A tyrosine on one strand of nuclear transport factor 2, here from an annelid, offered a binder two things: a ring to pack against and a backbone to hydrogen-bond with. Beside it lay a helix bearing a leucine, a glutamate and several threonines. Our binder was a nanobody, and every structure and binding effect here came from computation, with nothing measured.

The target sequence was: MNPTKPAWELLGEEFVKTYYTTFEHHRDQLIALYSPDAMFTFEEHKAQGQAAIKEILTKLRFGSIQHVVTKVDCQPTSDSGIIVLVTGRLKADNDHPHGFSQTFFIKPCNNSYFICHDIFRLSIHDM

The starting nanobody was: QVQLVETGGGLVQAGGSLRLSCAASGSTFSGLNMGWFRQAPGKEREFVATISGRFNVIYYADSVKGRFTISRDNGKNMVYLQMHSLKPEDTAIYYCAASRRFPPYSSSDFDYWGQGTQVTVSS

Computed backbone of the complex, before any changes:
């Protein structure tokens, strides 16, 4: 653990690495990061609960994806949660890279952290 | 420092099952990423499974997916590897490993290692 960073910042950074590694290479495990009642926004698609979120995630159509995280901003909440804002770029298959932002709210439960809120938006003009 | 001790190895016939246990000593177990590796005679040590310490993700090697299950009990500082449908190719020394960093699945990502337990699968 780096003693110059708060614990909640280190945890948020580890979460981001875990999330995108899972998204890129272990997609079948991605839903395990979400709490049972998680709220999810992925562009114009909205869902609540693991079954509905999994439906959206399984419909994403690309053979490969790479995320390049530019910045991770973390803030602790009064209820032991962590707000995590990710900004970066992503490239699906051979498409042109796109900017994105993604906001997570993660909370502890039984010594593990789970996503309670997830908002993903591409940073493009007509989205 | 973290010390890891594996138990549960032994001789089993093909198609059988074994459960390996790894006892960890250390008060920071809940944040530790844990894994199992194995090394067959004359081969390099290879990744088997990893379980995150802080998040609910599990990674498996393709060769064991569907047959092996990794789990942990943070209250007892234990990690388990439940093995089913064992094959002669699963014969190896199985090592428990731990890392404080991003959930890894390469042996170079792990900082702490047990002494290993032998699993032998006869045909």
């Amino acid at each position: 653990m780096n003693p110059t960073k708060p614990a909640w910042e280190l945890l948020g950074e580890e979460f981001v690495k875990t999330y995108y590694t899972t998204f890129e290479h272990h997609r079948d495990q991605l839903i395990a990061l979400y709490s049972p009642d998680a709220m999810f926004t992925f562009e114009e698609h909205k869902a609540q609960g693991q079954a509905a979120i999994k439906e959206i995630l399984t419909k994403l159509r690309f053979g490969s994806i790479q995320h390049v995280v530019t910045k991770v901003d973390c803030q602790p909440t009064s209820d032991s949660g962590i707000i995590v804002l990710v900004t970066g770029r992503l490239k699906a298959d051979n498409d042109h890279p796109h900017g994105f932002s993604q906001t997570f709210f993660i909370k502890p439960c039984n010594n593990s952290y789970f996503i309670c809120h997830d908002i993903f938006r591409l940073s493009i003009h007509d989205m | 420092q973290v010390q890891l001790v594996e138990t549960g190895g032994g001789l089993v016939q093909a198609g059988g099952s074994l459960r390996l246990s790894c006892a960890a000593s250390g008060s920071t177990f809940s944040g530790l990423n844990m894994g199992w590796f194995r090394q067959a005679p004359g081969k390099e040590r290879e990744f088997v499974a990893t379980i995150s310490g802080r998040f609910n993700v599990i990674y498996y090697a393709d060769s064991v997916k569907g047959r092996f299950t990794i789990s942990r009990d943070n209250g007892k500082n234990m990690v388990y590897l439940q093995m089913h449908s064992l094959k002669p190719e699963d014969t190896a020394i199985y090592y428990c490993a731990a890392s404080r960093r991003f959930p890894p699945y390469s042996s170079s990502d792990f900082d702490y290692w047990g002494q290993g337990t032998q699993v032998t699968v006869s045909s």

We numbered each chain sequentially, without antibody numbering. The binder's CDR2 made most of the contacts, including a backbone hydrogen bond to that tyrosine, Tyr113, while Phe102 reached in from CDR3. A script chose the edits, always in the binder and always on the best design so far.

We began with Phe55Asp + Ile58Val, both in CDR2. Phe55 had nestled among the target's Leu11, Glu14, Phe15, Thr18 and Tyr113, and Ile58 had made a backbone hydrogen bond to its Gln29. This mutant was predicted to bind far less avidly than the starting design. It had no reliable pose, plausibly because a carboxylate suited a largely greasy pocket poorly.

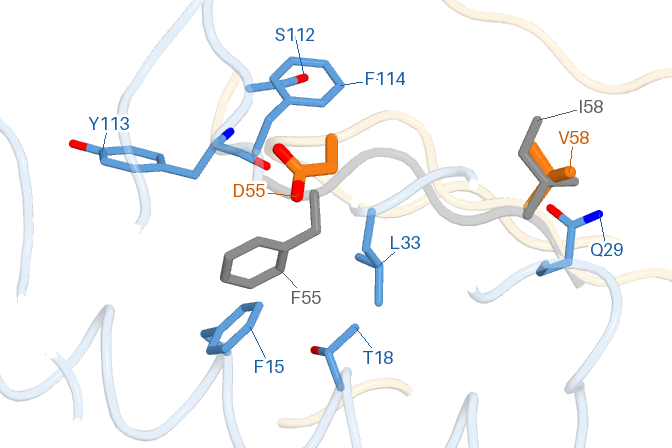
Phe55Asp + Ile58Val laid onto the earlier pose, with old side chains gray, new ones orange and target residues, including Phe15, Gln29 and Tyr113, blue. Here and below, any dashes link polar atoms that lie close in one sampled model; a bond that most other predictions lack is treated as absent in the text.

Next came Ile58Arg + Tyr59Arg. Beside Ile58 and its bond to Gln29, Tyr59 of CDR2 had rested on the target's Thr21 and His26 and hydrogen-bonded to Thr22. Of the two designs, the better predicted binder was the starting one, by far. The mutant could not be placed with confidence; perhaps flexible, charged chains were poor substitutes on this mostly uncharged patch.

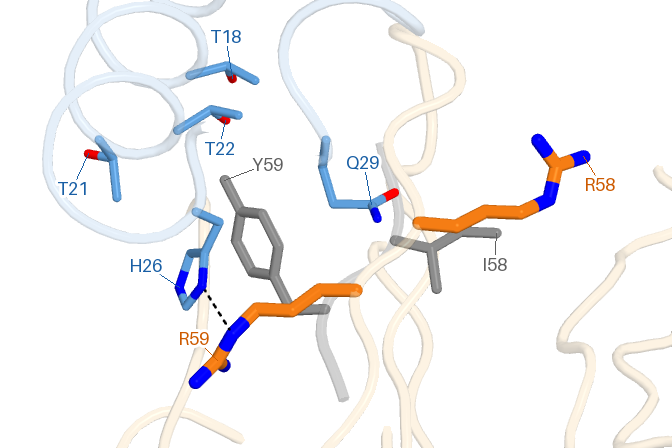
Ile58Arg + Tyr59Arg near the target's Thr22, His26 and Gln29.

Arg54Tyr + Phe55Leu changed the pocket residue and its neighbor. Arg54 had touched the target's Leu11, formed a salt bridge with Glu14 and paired backbones with Tyr113. In the predictions, this binder badly underperformed the starting design. No dependable complex emerged, and either the altered partner for Glu14 or the missing phenyl ring could have been responsible.

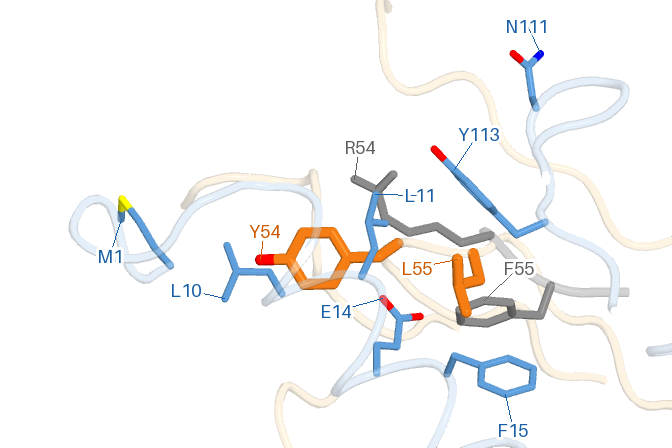
Arg54Tyr + Phe55Leu beside the target's Leu11, Glu14 and Tyr113.

Tyr59Asp + Tyr105Phe replaced the tyrosine over the target's Thr21, Thr22 and His26, along with a CDR3 tyrosine that only grazed His26. We could expect this binder to hold the target much less avidly than the starting design. Its position was uncertain, but aspartate, being short and charged, seemed the likelier culprit.

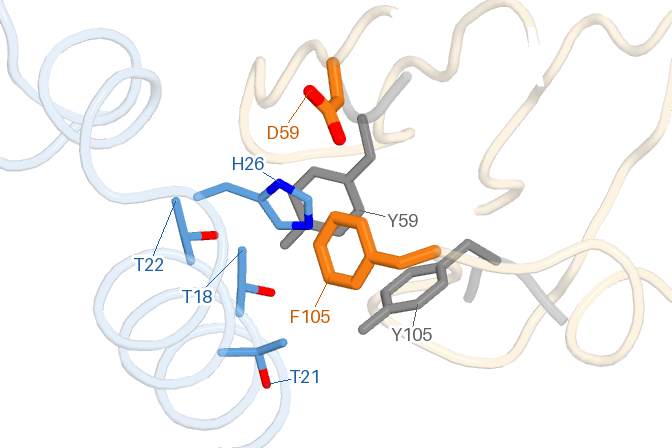
Tyr59Asp + Tyr105Phe with the target's Thr21, Thr22 and His26.

Then came Arg54Lys + Pro103Ala. Arg54 had supplied the salt bridge to the target's Glu14, and Pro103 in CDR3 had brushed Glu14 and Thr18. Between this mutant and the starting design, the better predicted binder was the mutant, which became the best design so far. Lys54 preserved the salt bridge, the Leu11 contact and the Tyr113 bond, and also packed against Glu14, while Ala103 made no lasting contact. A snugger lysine or a more relaxed CDR3 might each have helped.

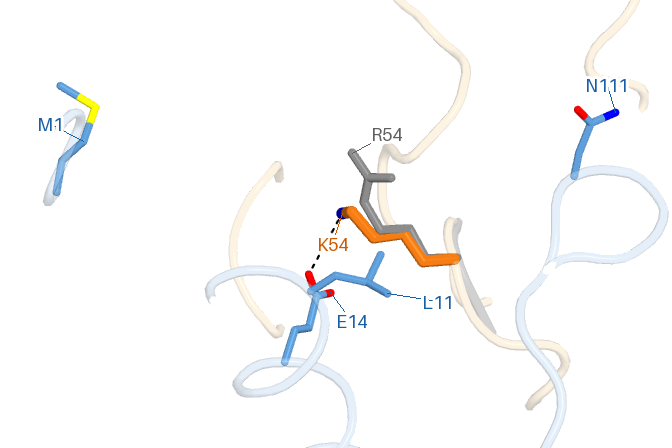
Arg54Lys next to the target's Leu11 and Glu14.

On that background we had Tyr59Thr + Phe102Ser. Tyr59 had covered the target's Thr21, Thr22 and His26, and Phe102 had lain along Lys17, Thr18 and Thr21. The mutant fell far short of the best design so far in predicted binding. Thr59 touched His26 and Gln29 but missed Thr22, and Ser102 met Glu14 and Lys17. Although Ala103 now reached Thr21, the binder's Asn33 lost a hydrogen bond to Glu14, and Ile58 lost its bond to Gln29. The small side chains probably left too much helix uncovered.

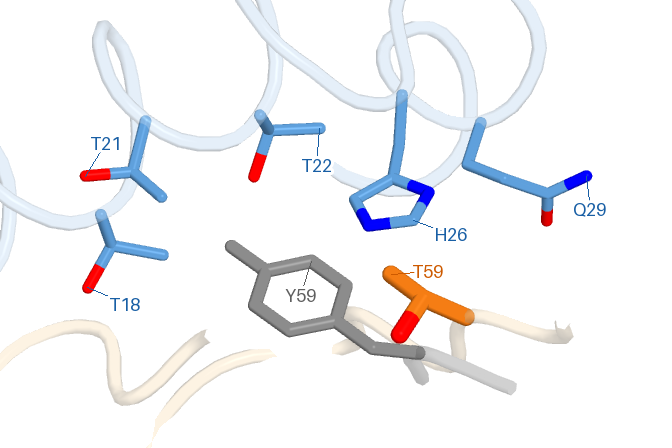
Tyr59Thr among the target's Thr21, Thr22, His26 and Gln29.

Tyr59Asp + Tyr105Arg put opposite charges in place of two rings that both leaned on the target's His26. This binder was expected to bind far less avidly than the best design so far. The modelling settled on no convincing arrangement, as with the earlier aspartate at 59, suggesting that this surface preferred a ring.

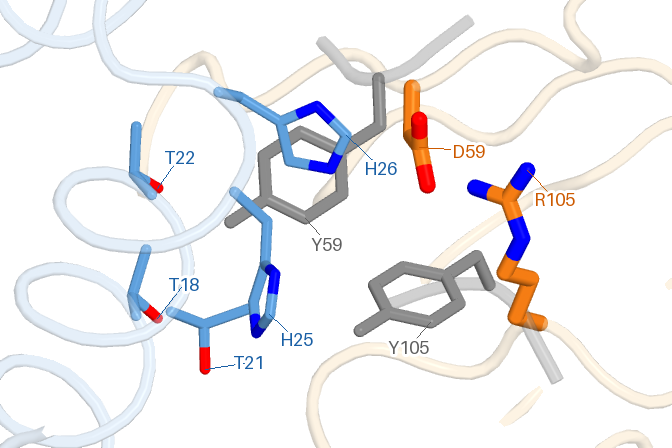
Tyr59Asp + Tyr105Arg around the target's Thr22, His25 and His26.

Phe55Tyr + Tyr59Trp enlarged two aromatics, one in the pocket by the target's Phe15 and Tyr113, the other over Thr22 and His26. The stronger predicted binder of the pair was the best design so far, by a wide margin. The mutant lacked a trustworthy pose. Possibly the pocket had neither room nor a partner for the added hydroxyl, though the tryptophan could also have contributed.

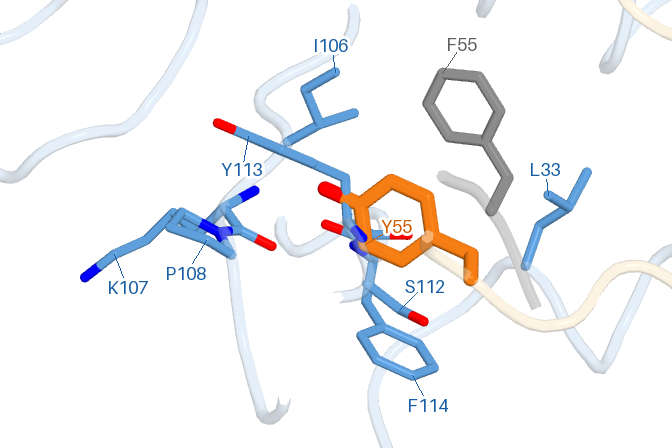
Phe55Tyr laid onto the earlier pose, near the target's Leu33, Ile106 and Tyr113.

Tyr59His + Phe102Glu replaced the binder's contact with the target's Thr22 and His26 and its ring along Lys17, Thr18 and Thr21. Computed binding trailed the best design so far by a long way. We had no firm geometry to inspect, but any attraction between glutamate and Lys17 apparently failed to offset the changes.

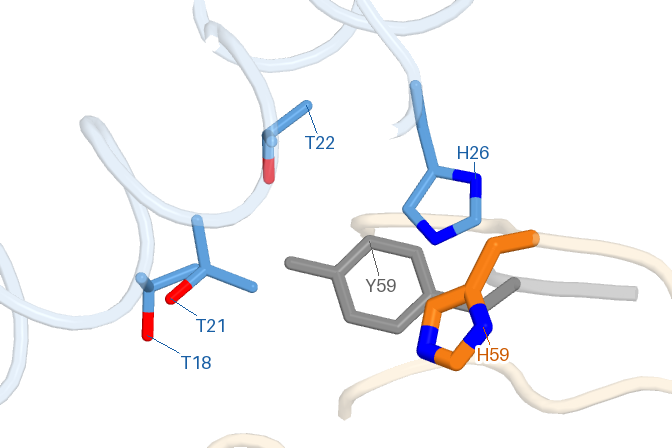
Tyr59His against the target's Thr21, Thr22 and His26.

With Phe55Tyr + Tyr105Lys, the edits fell on the pocket phenylalanine and the CDR3 tyrosine touching the target's His26. The prediction was for much less avid binding than with the best design so far. Again the docking was unresolved. Tyrosine at 55 had now fared poorly with two different companions, strengthening our suspicion of its hydroxyl.

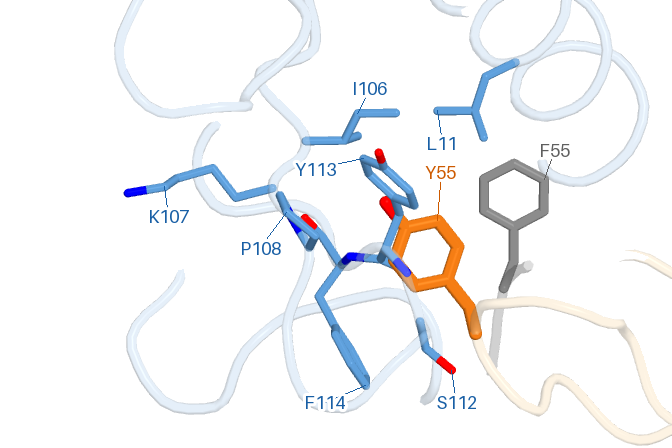
Phe55Tyr overlaid on the earlier pose, with the target's Leu11, Ile106 and Tyr113.

Phe55Leu + Val57Thr altered the pocket residue and the CDR2 valine resting on the target's Leu33. Of this mutant and the best design so far, the latter was by far the better modelled binder. The mutant found no clear seat. Leucine may have underfilled the pocket, and threonine brought a hydroxyl to a hydrophobic contact.

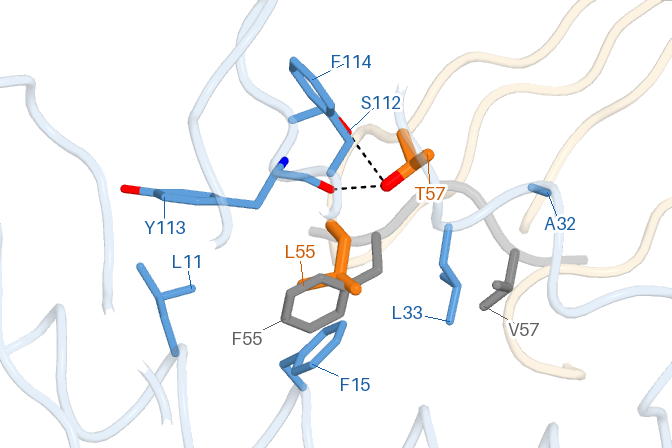
Phe55Leu + Val57Thr near the target's Phe15, Leu33 and Tyr113.

Lys54Asn + Asn56Pro flanked Phe55. Lys54 had held the salt bridge to the target's Glu14, and Asn56 had lain against Phe114. This binder was predicted to outbind the best design so far, and it took over that role. Asn54 hydrogen-bonded to Glu14 and retained Leu11 and the Tyr113 bond, so the salt bridge appeared dispensable. Pro56 touched both Leu33 and Phe114, and Val57 reached Thr18, although Ile58 lost its Gln29 bond and Tyr59 some packing. Proline may have suited the hydrophobic patch and stiffened the loop, but neither edit was tested alone.

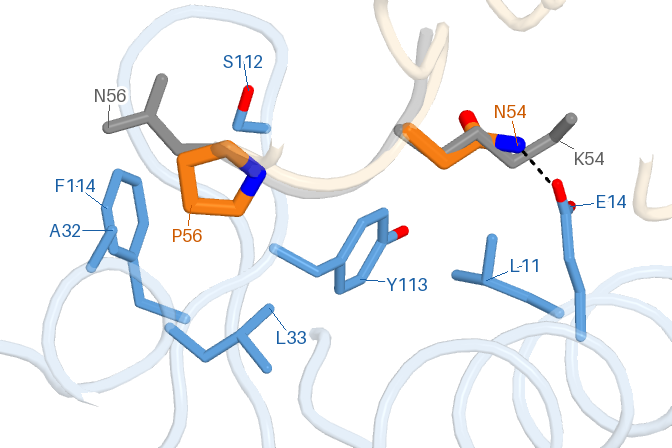
Lys54Asn + Asn56Pro with the target's Glu14, Leu33, Tyr113 and Phe114.

We moved on to Tyr59Trp + Ser106Arg. Tyr59 had kept its hold on the target's Thr22 and His26, while Ser106 in CDR3 had no regular partner. This mutant was expected to bind less avidly than the best design so far. Trp59 kept the Thr22 hydrogen bond and covered Thr21, Thr22 and His26, Arg106 stayed clear of the target, and Val57 slipped off Thr18. These contacts did not readily explain the decline.

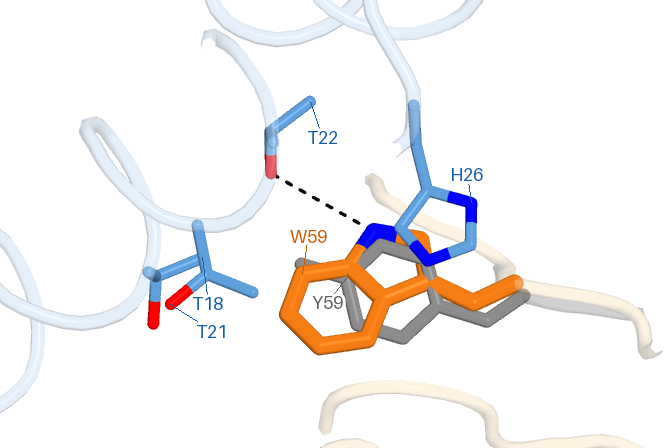
Tyr59Trp over the target's Thr21, Thr22 and His26.

In Pro56Ile + Tyr105Thr, the proline had spanned the target's Leu33 and Phe114, and the tyrosine had by now both packed and hydrogen-bonded with His26. The better predicted binder of the two was the best design so far, and the gap was large. Ile56 touched Ser112 and Phe114 but left Leu33, and Thr105 only skimmed His26. Hydrophobicity at 56 was perhaps insufficient without proline's shape.

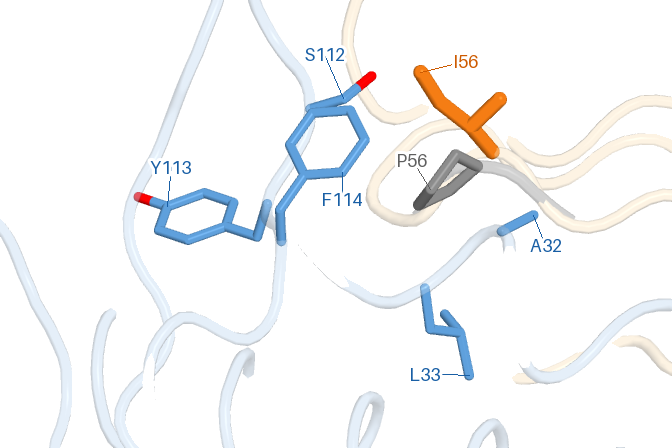
Pro56Ile beside the target's Leu33, Ser112 and Phe114.

Gly53Asn + Asn54Ile changed a CDR2 glycine just within reach of the target's Asn111 and the asparagine bonded to Glu14. By prediction, it greatly underperformed the best design so far. Ile54 retained Leu11 and the Tyr113 bond, but Glu14 lost its hydrogen bonds from both position 54 and Asn33, and Asn53 scarcely met it. Gains elsewhere, including a restored Gln29 bond, came with lost packing by Val57 and Phe102. Stranding the glutamate was probably costly, though replacing glycine might also have strained the loop.

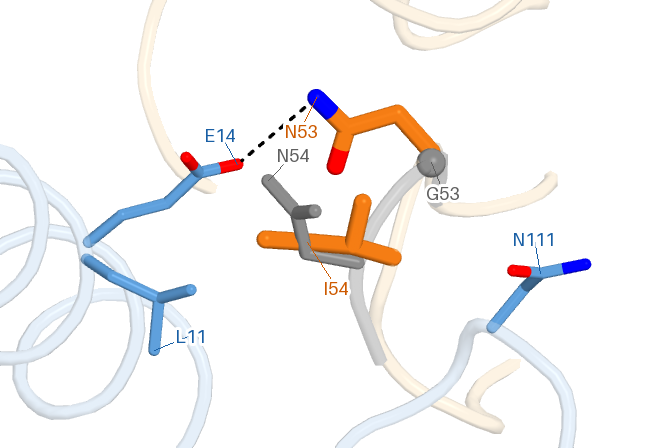
Gly53Asn + Asn54Ile near the target's Leu11, Glu14 and Asn111.

Ile58Val + Tyr105Gly trimmed an isoleucine that now only brushed the target's Gln29 and removed the ring bonded to His26. This binder was predicted to bind more avidly than the best design so far, and replaced it. Val58 restored the backbone bond to Gln29 and Tyr59 regained Thr21, while Gly105 made no steady contact and Val57 left Thr18. CDR2 may have settled more comfortably, through either edit. Valine's presence here also pointed to the aspartate as the trouble in our first mutant.

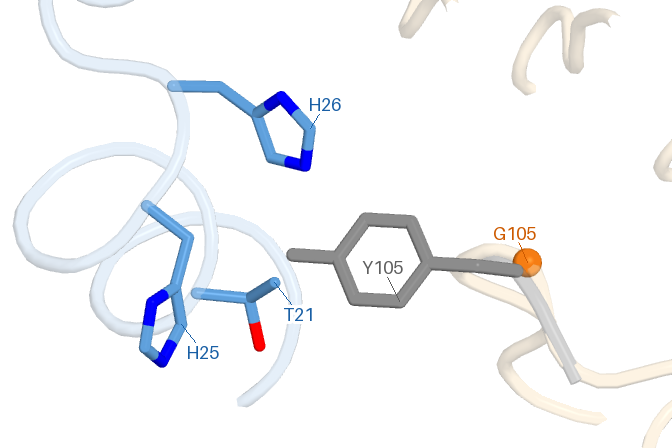
Tyr105Gly with the target's Thr21, His25 and His26.

Pro56Asn + Phe102Pro followed. Pro56 had touched the target's Leu33, Ser112 and Phe114, and Phe102 had covered Lys17, Thr18 and Thr21. Between the two designs, the predictions strongly preferred the best design so far. Asn56 kept Phe114 and hydrogen-bonded to the backbone of Ala32, while Pro102 touched Glu14 and Lys17. The new bond presumably could not repay the packing lost at Leu33 and the threonines.

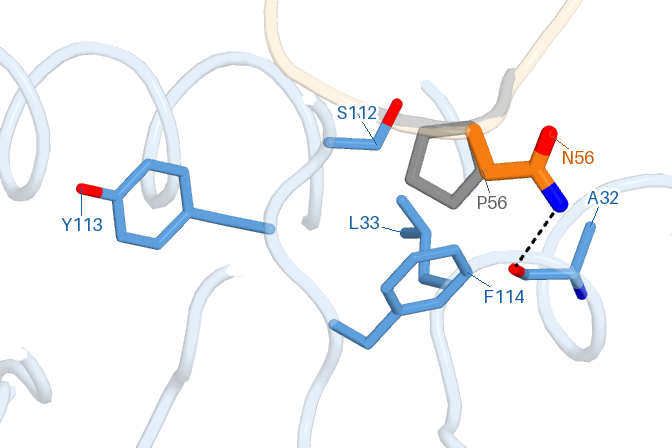
Pro56Asn near the target's Ala32, Leu33 and Phe114.

Phe55Ile + Val57Ser changed the pocket ring and the valine on the target's Leu33. In modelled binding, it lagged far behind the best design so far. Ile55 still touched Glu14, Phe15 and Thr18 but missed Leu11 and Tyr113, and Ser57 made only glancing contacts. Tyr59 gained a bond to the backbone of Thr18, while Asn54 and Val58 lost theirs to Glu14 and Gln29. Weaker hydrophobic anchoring had probably loosened the loop.

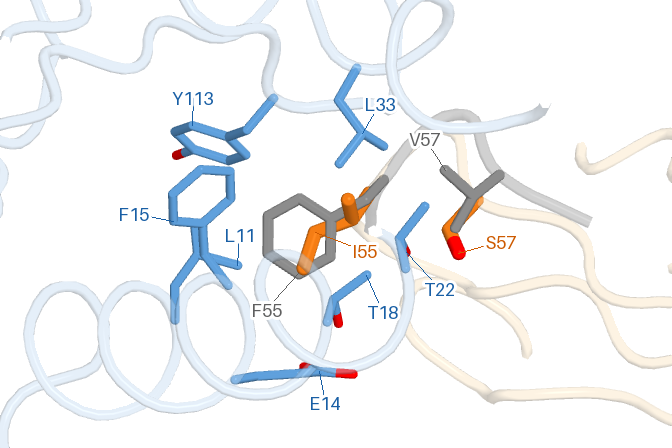
Phe55Ile + Val57Ser among the target's Leu11, Phe15, Leu33 and Tyr113.

The best design overall therefore carried Arg54Asn + Asn56Pro + Ile58Val + Pro103Ala + Tyr105Gly. Its interface was modelled with confidence, and it was predicted to bind far better than the start.

Its sequence was: QVQLVETGGGLVQAGGSLRLSCAASGSTFSGLNMGWFRQAPGKEREFVATISGNFPVVYYADSVKGRFTISRDNGKNMVYLQMHSLKPEDTAIYYCAASRRFAPGSSSDFDYWGQGTQVTVSS

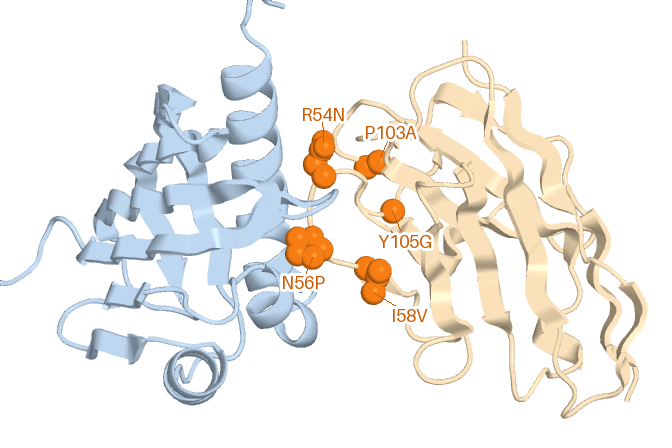
The whole final complex, with the target pale blue, the binder pale orange and side chains that differ from the start as orange spheres.

So what did this target want? With the caution that edits always came in pairs, the predictions favored a binder led by CDR2: phenylalanine at 55 in the pocket by the target's Leu11, Phe15 and Tyr113, proline at 56 against Leu33 and Phe114, and valine at 57 on Leu33. They favored hydrogen-bond donors for Glu14, from asparagines at 33 and 54, and backbone bonds from 54 to Tyr113 and from Val58 to Gln29. They also favored tyrosine at 59 over Thr21, Thr22 and His26, and phenylalanine at 102 along Lys17, Thr18 and Thr21, while 103 and 105 could be small and make no contact. What they counseled against was shrinking those three rings or making them charged, adding a hydroxyl at 55 or 57, and leaving Glu14 without a polar partner.